Designing a minibinder for archaeal ribosomal protein eL31

The target is the large ribosomal subunit protein eL31, from Archaea.

Target sequence: MAEKEVEMTISLREIVYVSRKRRSSAAVSLLRGKVARFMKVPSENVWIDDSVNRFIWKRGIEKPPRKLRVKILKLEEDNSAEVLLPDQA

Starting binder sequence: SKRELKREAEKIGEEYARLLKEAGKKYSVKEVKEIYREYQRQYNRKAMKLLEKFGFEDDKAFIMAVHDIGVEIIVAELRAFEAREARKHQ

Folding the sequences together gives this model.
Amino acid sequence: MAEKEVEMTISLREIVYVSRKRRSSAAVSLLRGKVARFMKVPSENVWIDDSVNRFIWKRGIEKPPRKLRVKILKLEEDNSAEVLLPDQA
Amino acid sequence: SKRELKREAEKIGEEYARLLKEAGKKYSVKEVKEIYREYQRQYNRKAMKLLEKFGFEDDKAFIMAVHDIGVEIIVAELRAFEAREARKHQ
């Protein structure tokens, strides 16, 4: 249960170079790749929580957010990372 | 085989979905969301152990597919719970 928690804003602005019909799926892929690099985990071990996925797709396939505030939990024992929306206290 | 592994992954995901449904009868929405995340984490660990046991720990696409199997089952239950809770407050 050793985990490290980071809250940060991740830019997804590169999606503007992707066709409009692919932007929301590209945003999820881009988020995964950036988290994998930042947390030093394999990209296949980055788990995008359902809440984050719903947020990215909220406005449809063409209009993902250009940046996103996330909470990242690195599970050191598993060499994995979970990506969540920040808590709203 | 990959087929056998996927079947085992489905069984594990289904068990966590059942546990999550039972938790939904006792706990608040906030608590159920916390339990959901813990169950997702436990599923992912068991899925990785299956992948290692069957010898697929190097197949990145298959690793992601196996994790998705149980996670999608658990998320479906979470979404069903959220829908039921939303109706109580209309």
């Amino acid at each position: 249960m050793a985990e490290k928690e980071v809250e940060m804003t991740i830019s997804l602005r590169e999606i503007v170079y992707v066709s409009r019909k692919r932007r929301s799926s590209a945003a999820v892929s881009l988020l995964r790749g950036k988290v994998a690099r930042f947390m030093k985990v394999p990209s296949e071990n980055v788990w995008i929580d359902d809440s984050v996925n719903r947020f990215i797709w909220k406005r449809g396939i063409e209009k993902p957010p250009r940046k996103l505030r996330v909470k990242i939990l690195k599970l050191e024992e598993d060499n994995s990372a979970e990506v969540l929306l920040p808590d709203q206290a | 085989s990959k087929r056998e592994l996927k079947r085992e992954a489905e069984k594990i995901g289904e068990e966590y979905a059942r546990l999550l449904k039972e938790a939904g009868k006792k706990y608040s929405v906030k608590e159920v969301k916390e339990i959901y995340r813990e169950y997702q984490r436990q599923y992912n660990r068991k899925a990785m152990k299956l992948l290692e046991k069957f010898g697929f720990e190097d197949d990145k696409a298959f690793i992601m597919a196996v994790h998705d199997i149980g996670v999608e089952i658990i998320v479906a239950e979470l979404r069903a719970f959220e829908a039921r809770e939303a109706r109580k407050h209309q």

All structures and effects described here come from computation, and none from experiment.

1. Problem: Is predicted binding diminished when the binder carries R37G, H67K and R79K? Solution: Yes, greatly. In the starting design, binder R37 lies against target L84, H67 against target W47, and R79 forms a salt bridge with target D50. The mutant cannot be placed reliably on the target. Glycine removes a side chain and tends to loosen a helix, but any of these mutations could be responsible. The starting design stays.

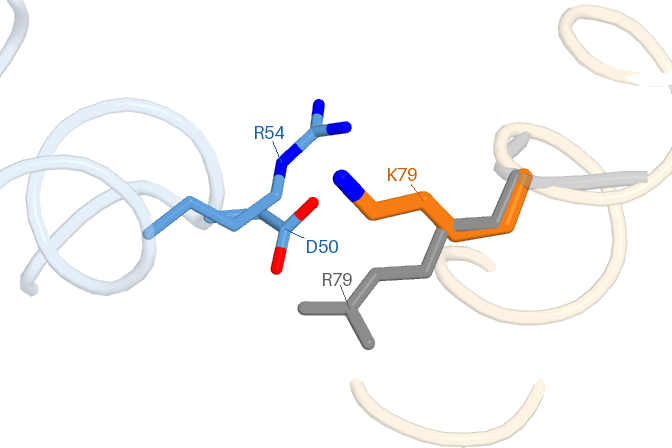
R79K beside target D50 and R54, overlaid on the earlier pose, with the old side chain gray, the new one orange and target residues blue. Dashes in these pictures mark polar contacts in a single prediction; a bond that most other predictions lack is treated as absent in the text.

2. Problem: Would N44R, M48R and V75T make the binder better? Solution: Probably, yes. On binder helix 2, R44 keeps the asparagine's contact with target W47 and adds a salt bridge to target E82, while R48 newly grazes target D78. T75 meets target D50 as valine did. Long, positive side chains plausibly suit this acidic surface, although binder Y36 loses its hydrogen bond to target D49. This mutant becomes the best design so far.

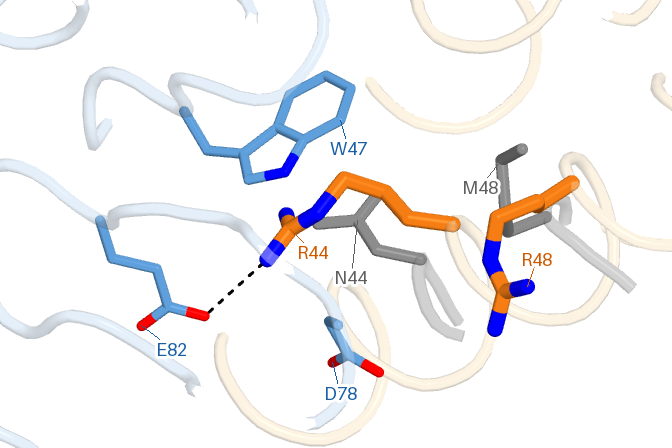
N44R and M48R with target W47, D78 and E82.

3. Problem: Would K21E, A61K and H67M disrupt binding to the target? Solution: No, predicted binding looks undisturbed. Binder positions 21 and 61 make no lasting target contact before or after. M67 gives up the histidine's contact with target W47, while binder R48 gains a hydrogen bond to target N45, which may compensate. The mutations are not kept.

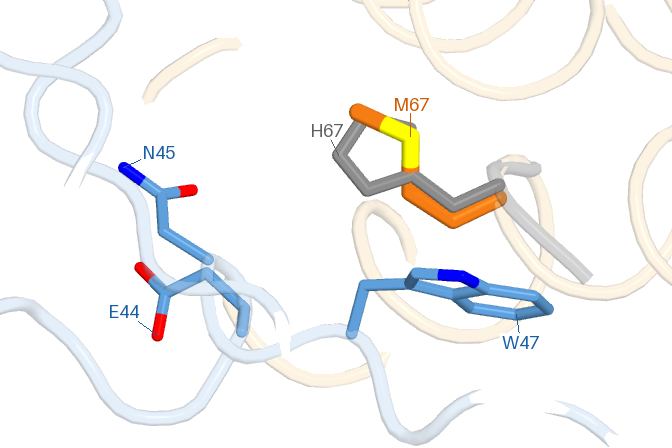
H67M with target E44, N45 and W47.

4. Problem: Is predicted binding diminished in the T75V mutant? Solution: No, it is about the same. Threonine and valine have similar shapes, and both rest against target D50. This reversal suggests that the earlier gain came mainly from one or both new arginines. The binder keeps T75.

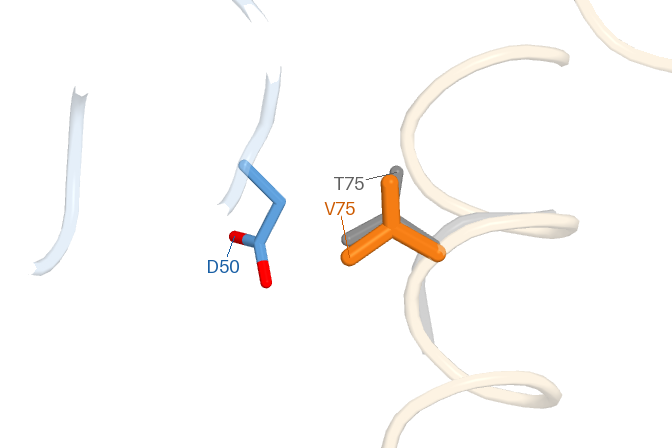
T75V beside target D50.

5. Problem: Would K21R, I35L, Q40M and I74L make the binder better? Solution: Probably, yes. Of the mutated residues, only M40 makes steady contact with the target, settling against W47, which glutamine did not. A flexible, nonpolar methionine suits a tryptophan ring, though its contribution is not isolated. Binder Y36 also gains contact with target D50, while R41 loses close packing with target E82. All four mutations enter the best design so far.

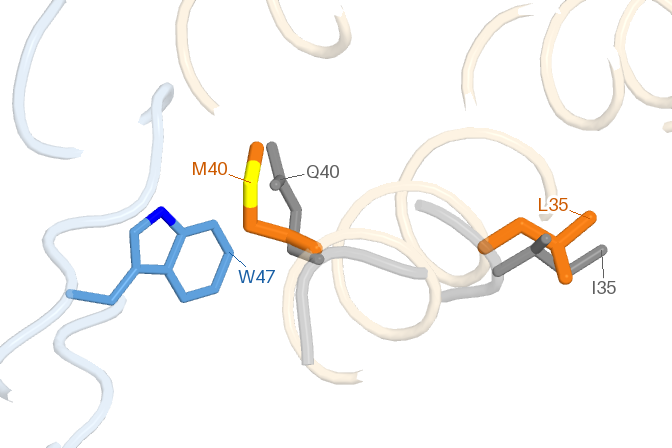
Q40M and I35L, with target W47.

6. Problem: Would R37K, R41M, M64R and E82L disrupt binding to the target? Solution: Yes, predicted binding is severely disrupted. In the best design so far, binder R37 pairs with target D49, R41 with target E82, and the binder's own E82 with target R54. M64 lies against target R32 and E44. The mutant has no dependable binding position, perhaps because it alters or removes these salt bridges and puts a positive charge near target R32. It is dropped.

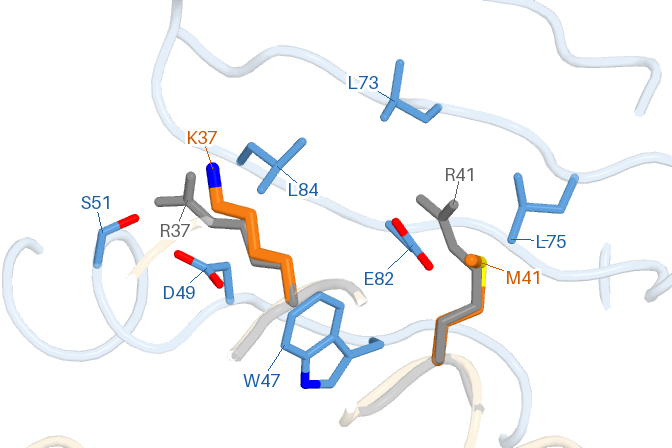
R41M and R37K overlaid on the earlier pose, with target W47, D49, L75, E82 and L84.

7. Problem: Is predicted binding diminished by Y36S, R37Q, K60I and E82P? Solution: Yes, sharply, and no convincing complex emerges. Serine is too small to replace binder Y36 against target W47 and D50, and glutamine lacks the charge R37 offers target D49. Isoleucine replaces a lysine beside target E44, and proline removes the partner of target R54 and may distort helix 3. Any of these could matter, and none is kept.

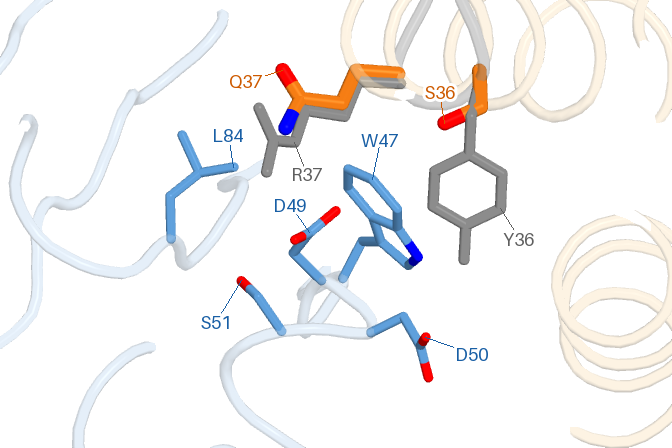
R37Q and Y36S overlaid on the earlier pose, with target W47, D49, D50 and L84.

8. Problem: Would R41Q, I63A, L78V and R79E make the binder better? Solution: Probably not; it looks far worse, and its placement is uncertain. Binder R41 loses the charge that pairs with target E82, and R79E puts an acid where arginine paired with target D50. The other mutations shrink side chains that touch target E44 or skim D50. Poorer charge matching is a plausible cause, and the mutant is set aside.

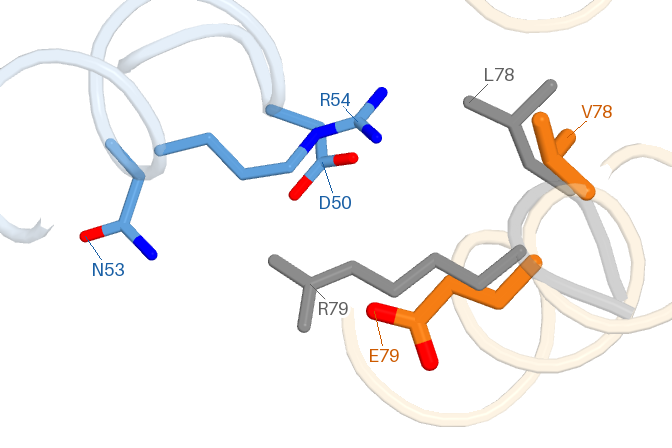
R79E and L78V overlaid on the earlier pose, with target D50, N53 and R54.

9. Problem: Would V71N disrupt binding to the target? Solution: No, it is predicted to enhance binding. Both valine and asparagine at this helix 3 position only brush target W47, so the contacts do not explain the gain. N71 joins the best design so far.

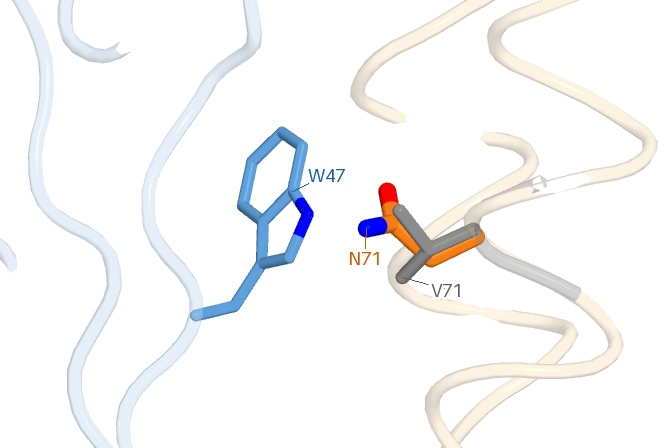
V71N beside target W47.

10. Problem: Is predicted binding diminished by R48M, K60H and E82M? Solution: Yes, greatly. Binder H60 adds a hydrogen bond to target E44, and R41 gains packing against target E82. However, the methionines give up the binder's salt bridge to target R54 and its light contact with target E77 and D78. Binder Y36 also loses packing against target D50, R37 loses packing against target D49, and H67 loses its hydrogen bond to the target E44 backbone. The losses apparently outweigh the gains, and nothing is kept.

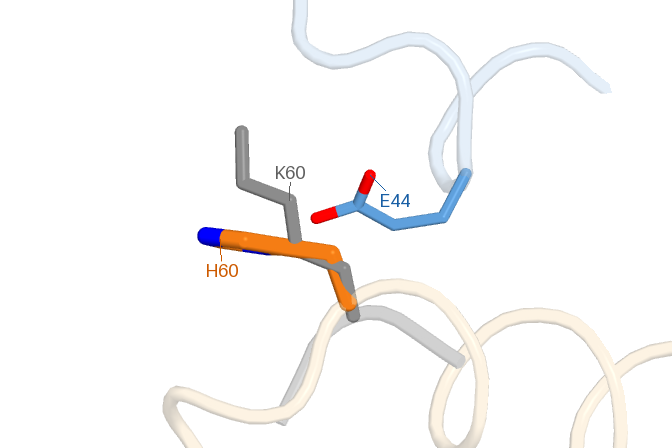
K60H beside target E44.

11. Problem: Would R37M, M40W, R44M and L78N make the binder better? Solution: Probably not; it looks much worse, with no trustworthy fit to the target. Methionines cannot replace the salt bridges from binder R37 and R44 to target D49 and E82, and tryptophan at position 40 may crowd target W47. Binder L78 had only skimmed target D50 and R54. The best design so far stands.

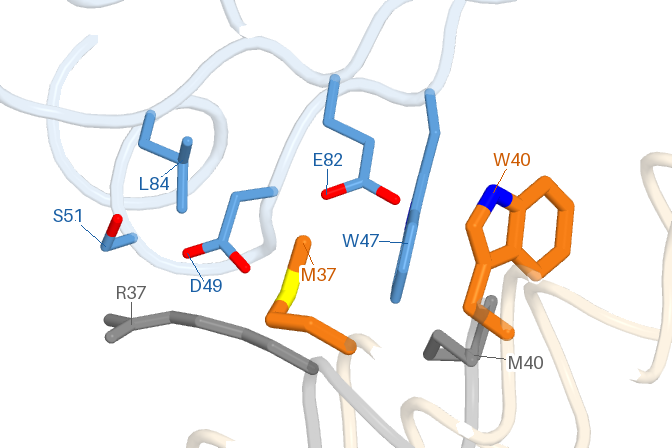
R37M and M40W with target W47, D49, E82 and L84.

12. Problem: Would Y36F, R37Q and R41N disrupt binding to the target? Solution: Yes, badly, according to the prediction, which finds no reliable arrangement. Phenylalanine keeps the ring that meets target W47 but lacks the hydroxyl. The shorter, neutral amides cannot form the arginines' salt bridges to target D49, E3 and E82, which seems the likelier problem. The mutant is discarded.

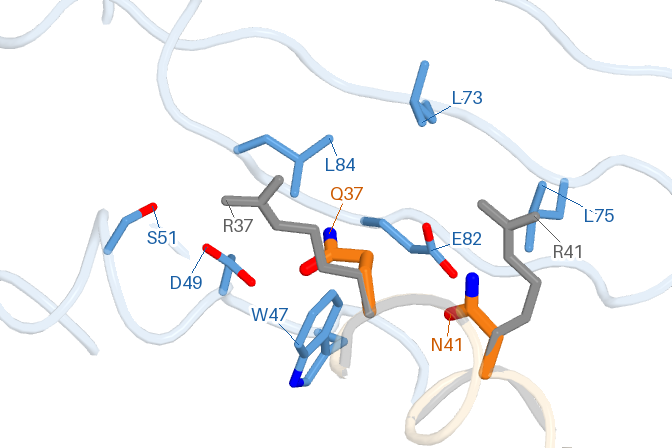
R37Q and R41N overlaid on the earlier pose, with target W47, D49, L75, E82 and L84.

13. Problem: Is predicted binding diminished by R37H, R45A, I63L and M64Q? Solution: Yes, steeply, and the binder's position becomes uncertain. Histidine lacks the reach and dependable charge of binder R37, which spans target W47, D49 and L84. Alanine cannot replace R45 against target M1 and D78. The other mutations alter the helix 3 patch at target R32 and E44, so the cause cannot be singled out. None is carried forward.

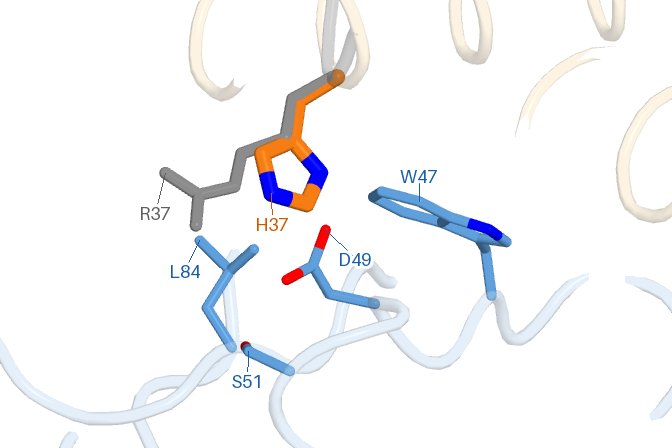
R37H overlaid on the earlier pose, with target W47, D49, S51 and L84.

14. Problem: Would N71G make the binder better? Solution: Probably not; it looks worse. Glycine loses the faint contact with target W47. Binder Y36 and R37 also stop resting on that ring, and R37 loses packing against target D49. Position 71 may help its neighbours sit properly, or glycine may loosen the helix. N71 stays.

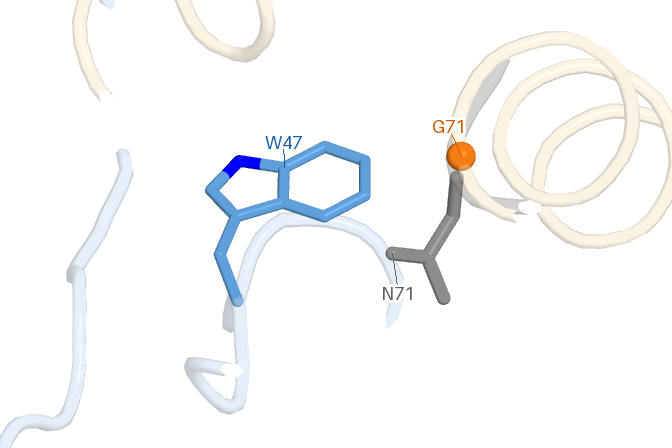
N71G beside target W47.

15. Problem: Would Y36W, R44E, R45H and E82A disrupt binding to the target? Solution: Yes, predicted binding suffers heavily, and no credible complex results. R44E puts a negative charge where arginine paired with target E82. R45H and E82A take away the charged partners of target D78 and R54, and Y36W adds bulk beside target W47 and D50. Repulsion, lost pairing and crowding could all contribute. The mutant is not kept.

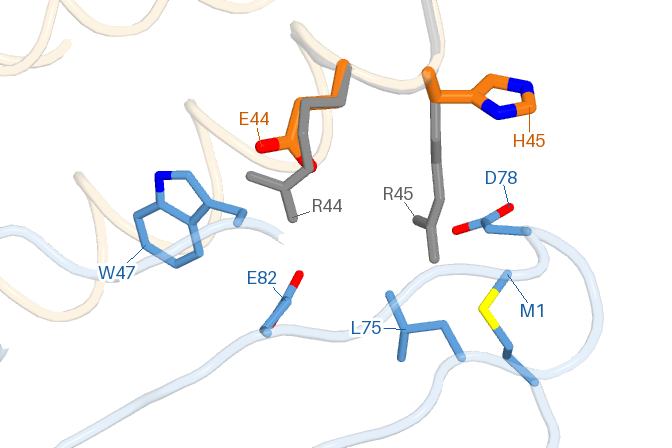
R45H and R44E overlaid on the earlier pose, with target M1, W47, D78 and E82.

16. Problem: Is predicted binding diminished in the R7K mutant? Solution: No, it is essentially unchanged. This position on binder helix 1 has no lasting target contact with either residue, and the swap preserves its charge. R7 remains.

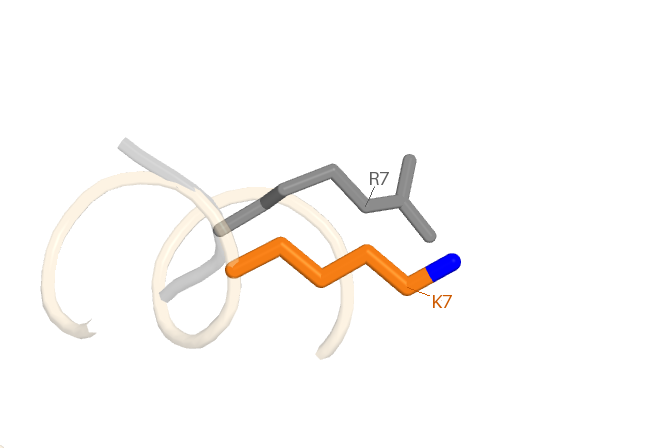
R7K, with no target residue close enough to be drawn.

17. Problem: Would T75I make the binder better? Solution: Probably not; it looks far worse. Isoleucine still touches target D50, but binder Y36 and R37 lose their packing against target W47, while N71 gains it. Since valine was tolerated in an earlier design, the extra bulk is a likelier cause than the missing hydroxyl, and it may shift the binder. T75 is retained.

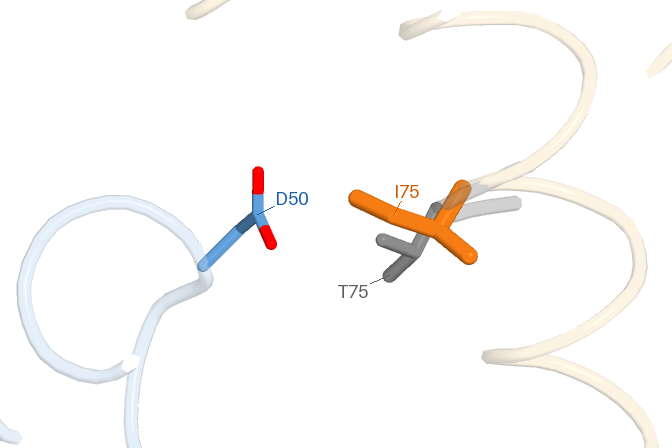
T75I beside target D50.

18. Problem: Would R48Q disrupt binding to the target? Solution: Yes, predicted binding is weakened. Binder R48 only grazes target E77 and D78, and glutamine makes no steady contact. Charges attract at a distance, so even a loosely placed arginine may help beside these acids. This fits the neutral methionine at this position in the starting design and mutant 10. R48 stays.

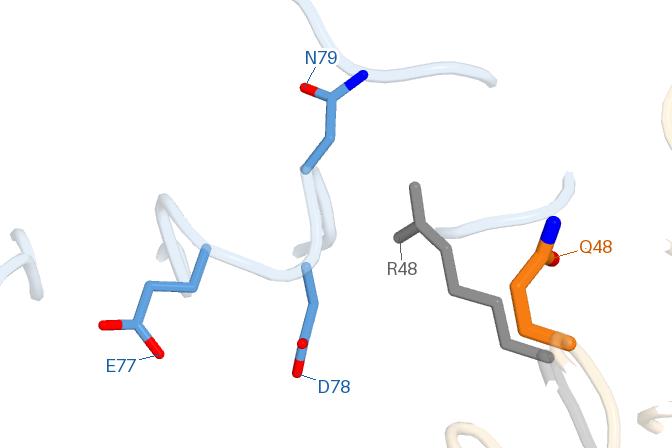
R48Q with target E77, D78 and N79.

19. Problem: Is predicted binding diminished by Y36E, K60R and R79K? Solution: Yes, drastically, leaving no well-defined complex. Y36E replaces the ring against target W47 with an acid close to target D50, where repulsion is plausible. The other mutations keep their positive charge near target E44 and D50. However, R79K also appears in the much poorer mutant 1, so it cannot be assumed harmless. The mutations are not adopted.

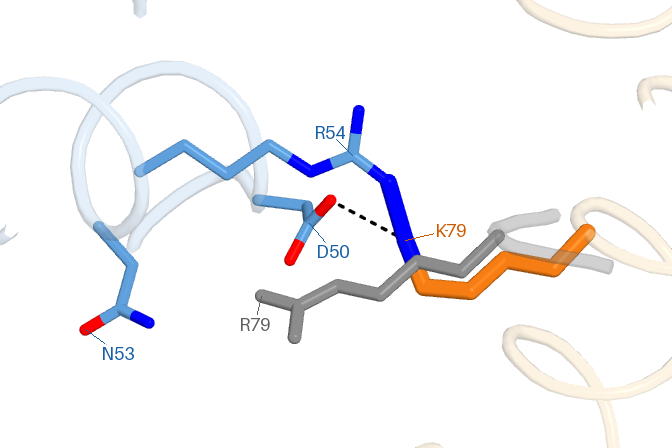
R79K with target D50, N53 and R54.

The best design overall is mutant 9, which carries K21R, I35L, Q40M, N44R, M48R, V71N, I74L and V75T. Its interface is modelled with confidence, and it is predicted to bind far better than the starting design.

Final binder sequence: SKRELKREAEKIGEEYARLLREAGKKYSVKEVKELYREYMRQYRRKARKLLEKFGFEDDKAFIMAVHDIGNEILTAELRAFEAREARKHQ

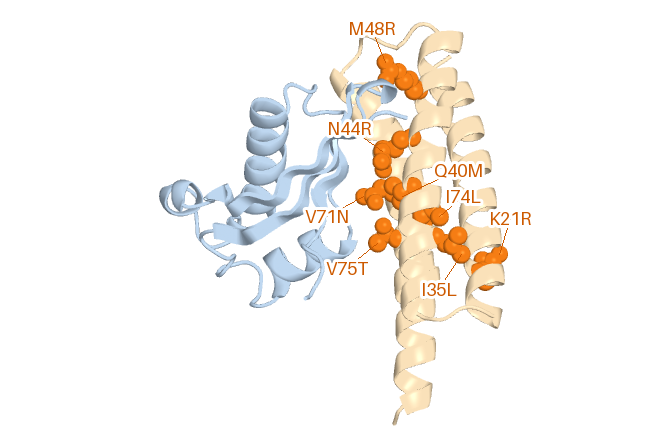
The final complex, with the target pale blue, the binder pale orange and side chains that differ from the start shown as orange spheres.

For this target, the predictions favor a binder that surrounds W47 and meets the nearby acids with long, positive side chains. On binder helix 2, Y36, R37, M40 and R44 lie against the tryptophan. Binder R37 pairs with target D49, R41 with target E3 and E82, R44 with target E82, and R45 with target D78, while R48 sits loosely near target E77 and D78. On helix 3, binder K60, I63, M64 and H67 gather around target E44, although H67 looks replaceable in an earlier design. Binder R79 and E82 supply opposite charges to target D50 and R54. Position 75 appears to need a compact side chain such as threonine or valine, and position 71 does better with asparagine than with valine or glycine.

The predictions argue against isoleucine at binder position 75, glycine at 71 and glutamine in place of R48, each tested alone. They also discourage neutralizing or reversing the binder's paired charges, or replacing Y36 or R37, though that evidence comes only from mutants carrying several mutations at once.